Nanobody variants against a HicB family antitoxin

The target was a type II toxin-antitoxin system HicB family antitoxin from Betaproteobacteria.

Target sequence: MAKKPKQDEIDPETMAIIEWCIEVEGFLVAGGATQEQAQEHIEEEVEWFTDLYYDGLTPEQAAKEALADPQP

Starting nanobody, numbered sequentially along the chain: QWQLVESGGGLVQAGGSLRLSCTASGFPVSKVAMGWYRQTAGNEREWVAFIIWLLTTYYADSVKGRFTISRDNAKNTVYLQMNSLKPEDTAVYYCAALAAVVGDGVGPEYYWGQGTPVTVSS

In silico complex, binder last:
């Protein structure tokens, strides 16, 4: 009963997004970013990454999008 | 090795406050997603509050407005300030640190402290 919604008890989407973002961090580092760069990128663009999560991208796909799209 | 030690639990009257501490060793708290879970007897641990890396924080609906997560990087410690406590907040509170692991769907590796019990009397 892992994903069955329940009123007012659990926000599983929040922890799922957090865990997904941590996986994205791992792929960014594997792709050449430092851990600090990866963390700053995700936090600065959290809404963009959240959109990718809801669009159904895997963490690896999201990391590839982020590495292809230069950020400040 | 990554280690987490919680402290600050105890007995408190409903409406009261407590501050839990989680001191980490082996990694800087500023660079690891960290948070608090709680567990009552016979139930799974439930998340309470998280702070990811810099300053982004998240709270479970049941504690929003009453609990605040923060950190002190110089002491390598994460705090949970619990205000307006209710008997329903009675649980063992666990500090967690989530380490990145490369792999889609693998999920982060969880590191847990030993837990600190909190009892809120009515």
């Amino acid at each position: 009963m892992a994903k069955k919604p329940k009123q007012d008890e659990i926000d599983p989407e929040t922890m799922a997004i957090i865990e997904w973002c941590i996986e994205v961090e791992g792929f960014l580092v594997a792709g050449g970013a430092t851990q600090e760069q990866a963390q700053e990128h995700i936090e600065e663009e959290v809404e963009w990454f959240t959109d990718l999560y809801y669009d159904g991208l895997t963490p690896e796909q999201a990391a590839k999008e982020a590495l292809a799209d230069p950020q400040p | 090795q990554w280690q987490l030690v919680e402290s600050g639990g105890g007995l408190v009257q409903a409406g009261g406050s407590l501050r839990l501490s989680c001191t980490a060793s082996g990694f800087p708290v500023s660079k690891v997603a960290m948070g608090w879970y709680r567990q009552t007897a016979g139930n799974e641990r439930e998340w309470v509050a998280f702070i990811i890396w810099l300053l982004t924080t998240y709270y479970a609906d049941s504690v929003k407005g009453r609990f605040t997560i923060s950190r002190d990087n110089a002491k390598n410690t994460v705090y949970l300030q619990m205000n307006s406590l209710k008997p329903e907040d009675t649980a063992v509170y666990y500090c967690a640190a989530l380490a990145a692991v490369v792999g889609d769907g693998v999920g982060p590796e969880y590191y847990w402290g030993q837990g600190t019990p909190v009892t809120v009397s009515s």

All structures and binding effects here were computed, not measured, and may be mistaken.

Round 1 tried K31S in the nanobody's CDR1, where lysine formed a salt bridge with target E36 and a backbone hydrogen bond to target Q39. The sequence containing K31S was predicted to bind about as tightly as the start, which remained the running best. Serine replaced those contacts with a backbone hydrogen bond to target Q35, suggesting that the salt bridge was dispensable.

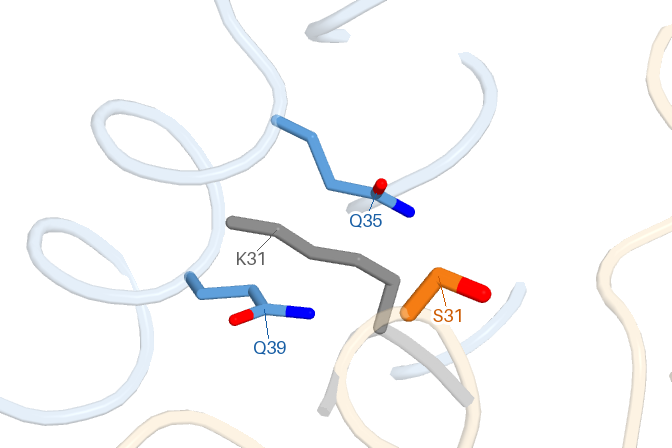
K31S near target Q35 and Q39, with the old binder laid onto the new pose, the old side chain gray, the new one orange and target residues blue. These views use one predicted model apiece and draw its polar contacts as dashes; the description keeps to bonds found in a majority of the models.

Round 2 made A100P in CDR3, at an alanine that only grazed target I22 and G26. Computed binding was essentially unchanged, and the mutation was dropped. Proline rested against target I22, but the closer contact apparently added little.

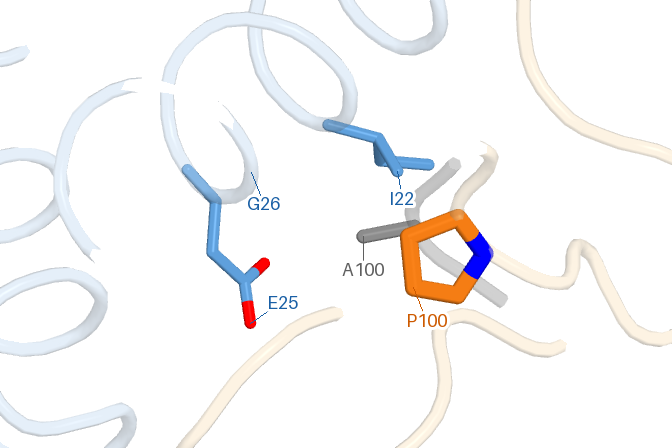
A100P with target I22, E25 and G26.

Round 3 tested L54K in CDR2, where leucine made a backbone hydrogen bond to target E43. The predicted effect on binding was negligible, so leucine stayed. Lysine kept that bond, which needs no particular side chain, and formed no salt bridge with the nearby acidic residues.

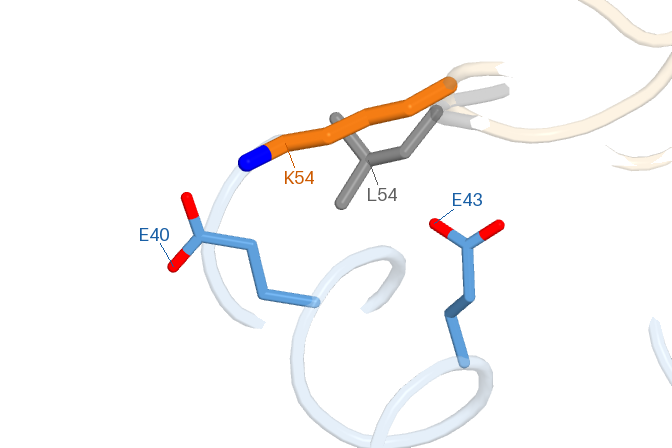
L54K with target E40 and E43.

Round 4 introduced A33L in CDR1, whose alanine sat against target I22. This sequence was predicted to bind far more loosely and was set aside. No reliable bound structure emerged, so the contacts could not explain the loss, though leucine may have been too large for the space.

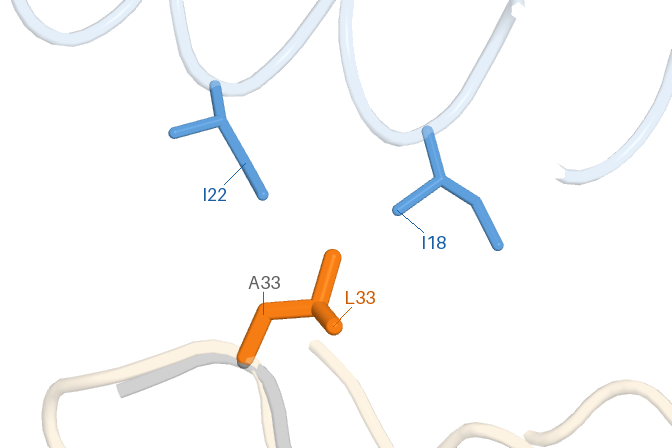
A33L laid onto the earlier design's pose, with target I18 and I22.

Round 5 tried I52L in CDR2, where isoleucine lightly brushed target I18 and E43. Computed binding improved greatly, and the variant became the running best. Leucine packed against target E43, binder W53 gained a backbone hydrogen bond to the same residue, and binder L54 reached target E40, while binder V102 eased away from target G26 and F27. Moving the side chain's branch away from the backbone probably let CDR2 settle more closely against the helix.

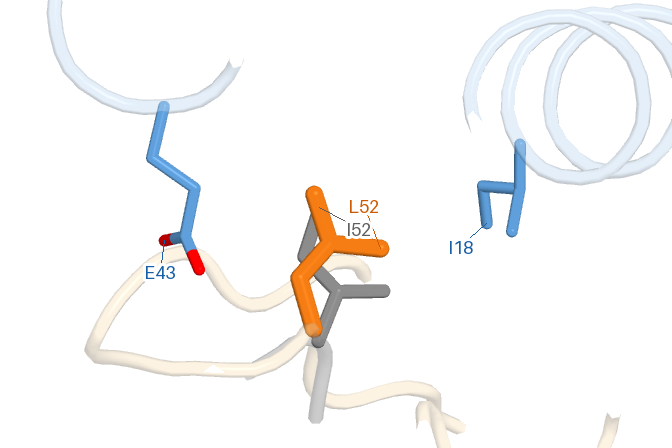
I52L with target I18 and E43.

Round 6 combined L52K in CDR2 with Y110V in CDR3. The leucine lay against target E43, and the tyrosine both touched and hydrogen-bonded to target E19. The predicted effect on binding was strongly unfavorable, and neither mutation was kept. The variant could not be placed on the target with confidence. A partly buried charge or the missing tyrosine contacts could have been responsible, but the two were not separated.

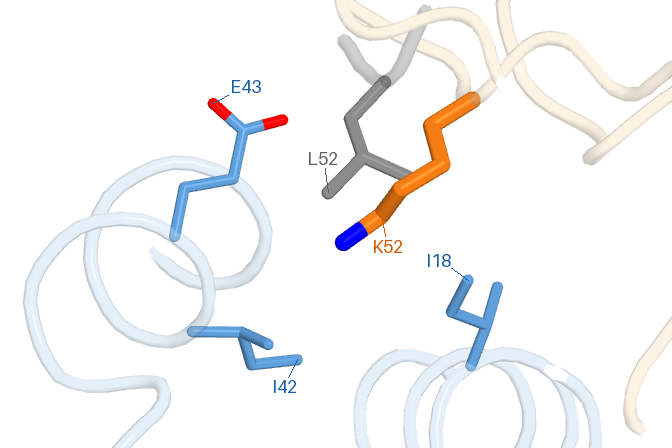
L52K with target I18, I42 and E43.

Round 7 made L98Q in CDR3, at a leucine touching target I22. The sequence containing L98Q was predicted to bind about as tightly as the running best and was not adopted. Glutamine still met target I22, and binder A100 picked up target E25, while binder W53 lost its packing against target E43. The position seemed to tolerate a neutral polar side chain of similar size.

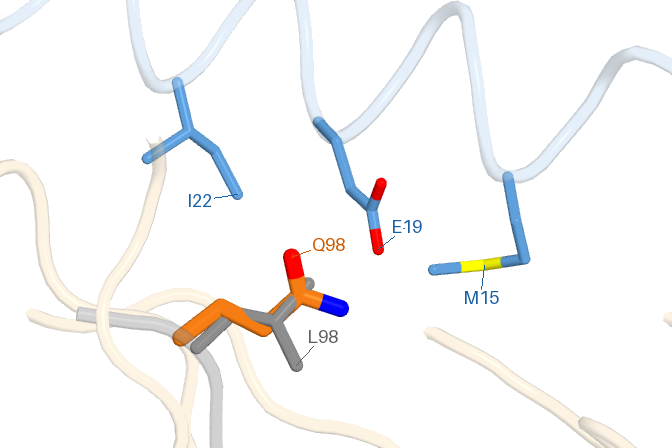
L98Q with target M15, E19 and I22.

Round 8 tested W53L in CDR2. The tryptophan spread across target I22, E25, Q39, I42 and E43, with a backbone hydrogen bond to the last. Computed binding weakened sharply, so tryptophan stayed. Leucine kept the bond but packed only against target Q39, and binder A33 lost target I22. The smaller side chain probably could not span the two helices as the broad indole ring had, and new contacts elsewhere did not compensate.

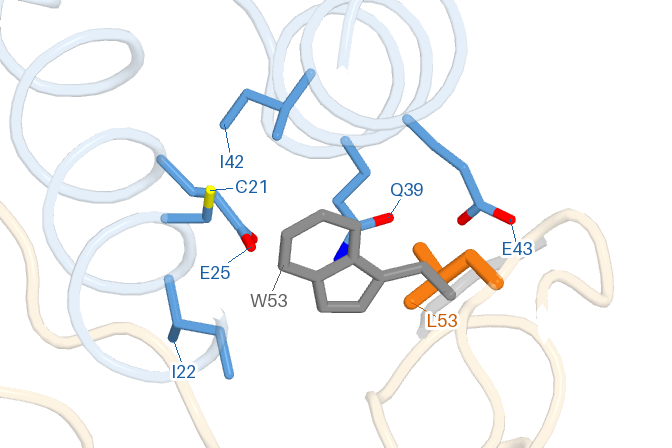
W53L with target C21, I22, E25, Q39, I42 and E43.

Round 9 introduced A33D at the CDR1 alanine resting on target I22. The predicted effect on binding was strongly unfavorable, and the mutation was discarded. There was no dependable pose to inspect, but pressing a carboxylate against a hydrophobic residue on an already acidic target would plausibly be costly.

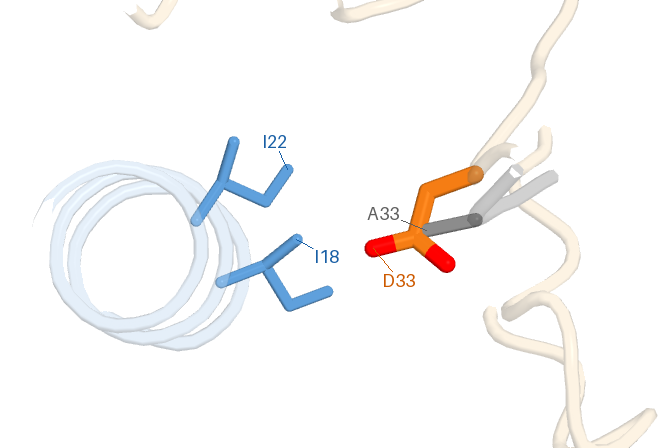
A33D with target I18 and I22.

Round 10 paired L52D in CDR2 with P108A in CDR3. The leucine contacted target E43, and the proline lay on target E19 and I22. The sequence containing both was predicted to bind far more loosely and was dropped. Aspartate made no stable contact, alanine retained only target I22, and binder W53 lost its bond to target E43 and its contact with target E25. Repulsion between the aspartate and target E43 was a likely factor, although reduced packing at binder position 108 may also have mattered.

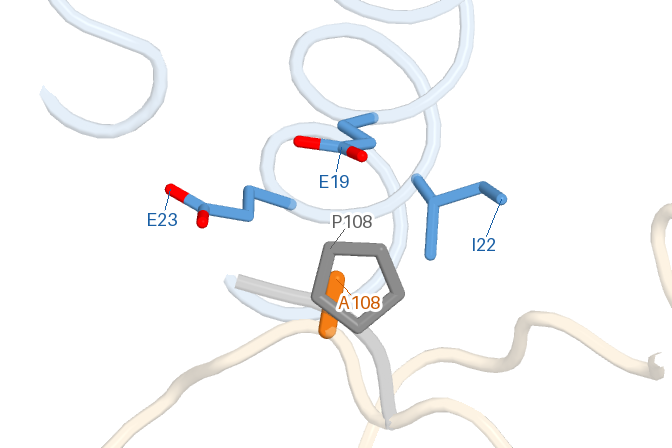
P108A with target E19, I22 and E23.

Round 11 tried F50K in CDR2, where phenylalanine covered target M15 and I18. Computed binding fell far below that of the running best, which was retained. Lysine still reached both residues, while binder A33 lost target I22. This hydrophobic patch probably suited an aromatic ring much better than a charged group that must shed water to sit there.

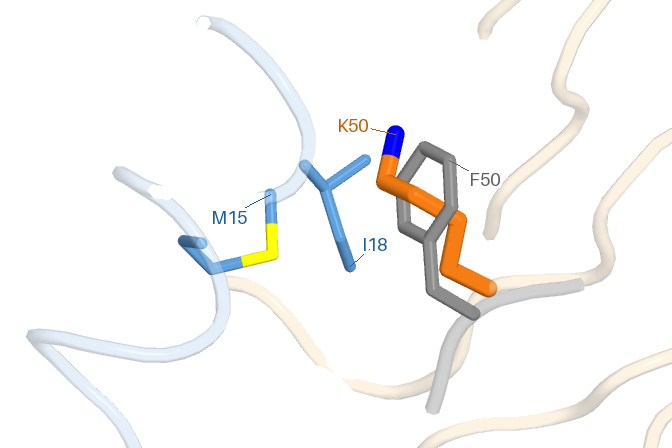
F50K with target M15 and I18.

Round 12 combined W53Q and Y59F in CDR2. The tryptophan bridged target I22 and E25 to Q39, I42 and E43, whereas the tyrosine scarcely reached target D11. The predicted effect on binding was unfavorable, and the pair was not kept. Glutamine held only target Q39 and the backbone bond to target E43, and phenylalanine had no lasting contact. The resemblance to W53L pointed to the missing indole, though Y59F was never tested alone.

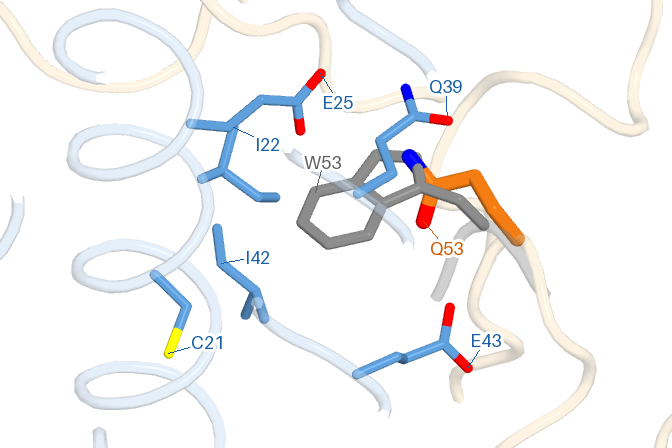
W53Q with target C21, I22, E25, Q39, I42 and E43.

Round 13 made V102H in CDR3, at a valine skimming target G26 and A30. The sequence containing V102H was predicted to bind with much the same tightness, so valine remained. Histidine only brushed target G26, as would be expected at a peripheral position with room to spare.

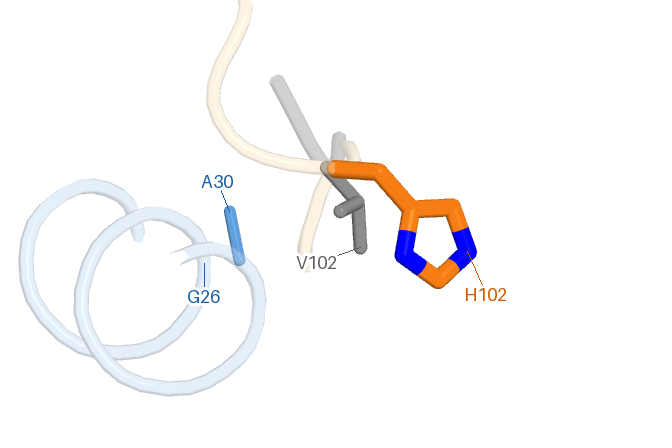
V102H with target G26 and A30.

Round 14 paired L52I with Y110H, replacing the leucine against target E43 and the tyrosine that packed against and hydrogen-bonded to target E19. Computed binding weakened greatly, and the running best stood. Isoleucine still touched target E43, but binder W53 and L55 lost their backbone bonds to it. Histidine kept the hydrogen bond to target E19 without the packing. Reversing round 5 could have explained much of the loss, leaving the cost of Y110H uncertain.

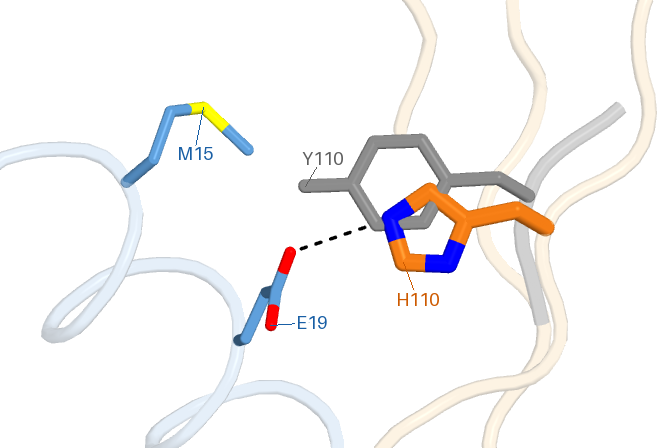
Y110H with target M15 and E19.

Round 15 tested P108V at the CDR3 proline lying on target E19 and I22. The predicted effect on binding was favorable, and P108V joined I52L in the running best. Valine kept both contacts and added target E23. Binder G107 lost its backbone bond to that glutamate, but binder V106, V102 and Y37 gained packing against target E23, G26 and M15, respectively. Exchanging the rigid ring for a branched hydrophobic side chain may have let the loop lie more snugly along the helix.

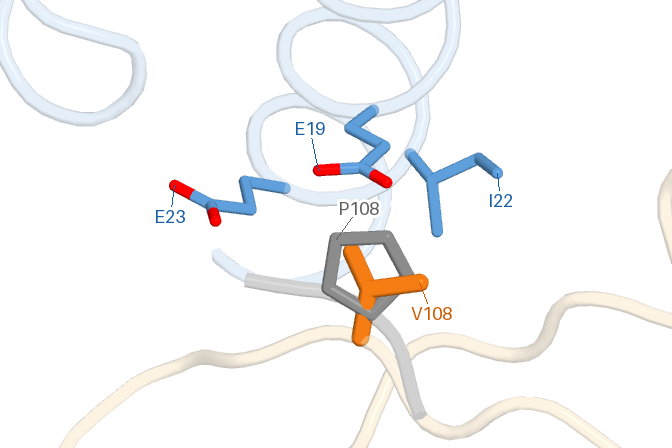
P108V with target E19, I22 and E23.

Round 16 combined K31S and A33V in CDR1. The lysine now made backbone hydrogen bonds to target Q35 and Q39, and the alanine touched target I22. The sequence containing both was predicted to bind more tightly and became the running best. Serine preserved both bonds, and valine sat against target I22, which binder W53 no longer contacted. Valine may have filled a small hydrophobic space that could not take leucine or aspartate. K31S alone had been neutral, but in an earlier background, so the gain could not be firmly assigned to A33V.

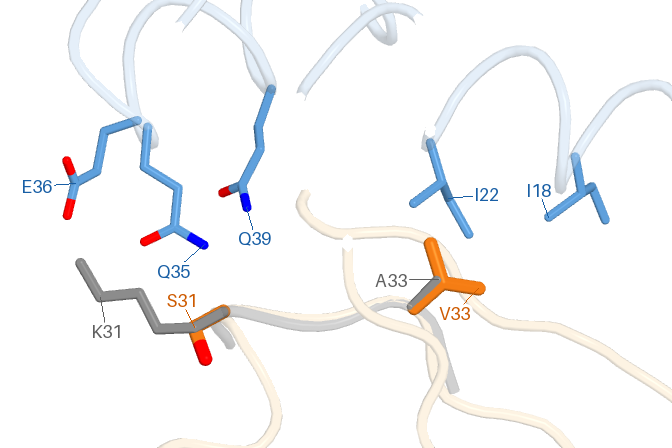
K31S and A33V with target I18, I22, Q35, E36 and Q39.

The best design overall carried K31S, A33V, I52L and P108V. It had a confidently modelled interface and was predicted to bind far better than the start.

Final nanobody: QWQLVESGGGLVQAGGSLRLSCTASGFPVSSVVMGWYRQTAGNEREWVAFILWLLTTYYADSVKGRFTISRDNAKNTVYLQMNSLKPEDTAVYYCAALAAVVGDGVGVEYYWGQGTPVTVSS

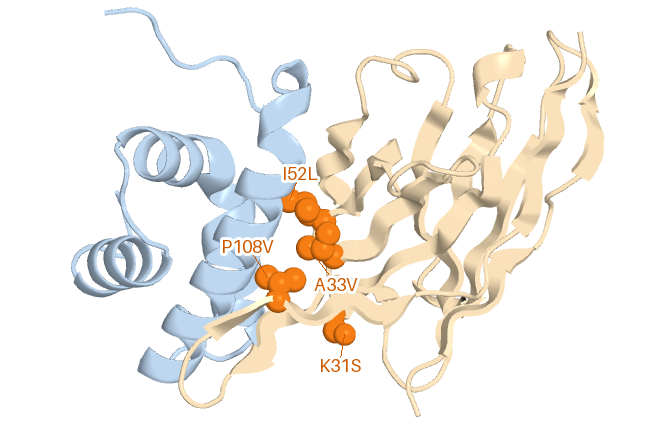
The whole final complex, with the target pale blue, the binder pale orange and side chains that differ from the start as orange spheres.

The predictions favored a binder that covered the target's helical stripe of T14, M15, I18 and I22 with nonpolar and aromatic side chains. Binder W47, F50 and Y58 covered one end, while V33, L98, A100 and V108 surrounded target I22, and binder Y110 hydrogen-bonded to neighboring target E19. The best variant had compact, branched valines at both 33 and 108. Around target Q39 to E43, the preferred arrangement was leucine rather than isoleucine at binder position 52, a broad tryptophan at 53, and backbone hydrogen bonds from binder residues 53 to 56 to target E43. Binder positions 31, 54, 98, 100 and 102 tolerated the single substitutions tried.

The predictions disfavored leucine or aspartate at binder position 33, lysine at 50 and a smaller side chain at 53. Charges at 52, alanine at 108 and replacements for Y110 also fared poorly, though only in paired mutations. Although the target is acidic, no variant with an added lysine improved predicted binding, and the gains came with modest changes in hydrophobic shape.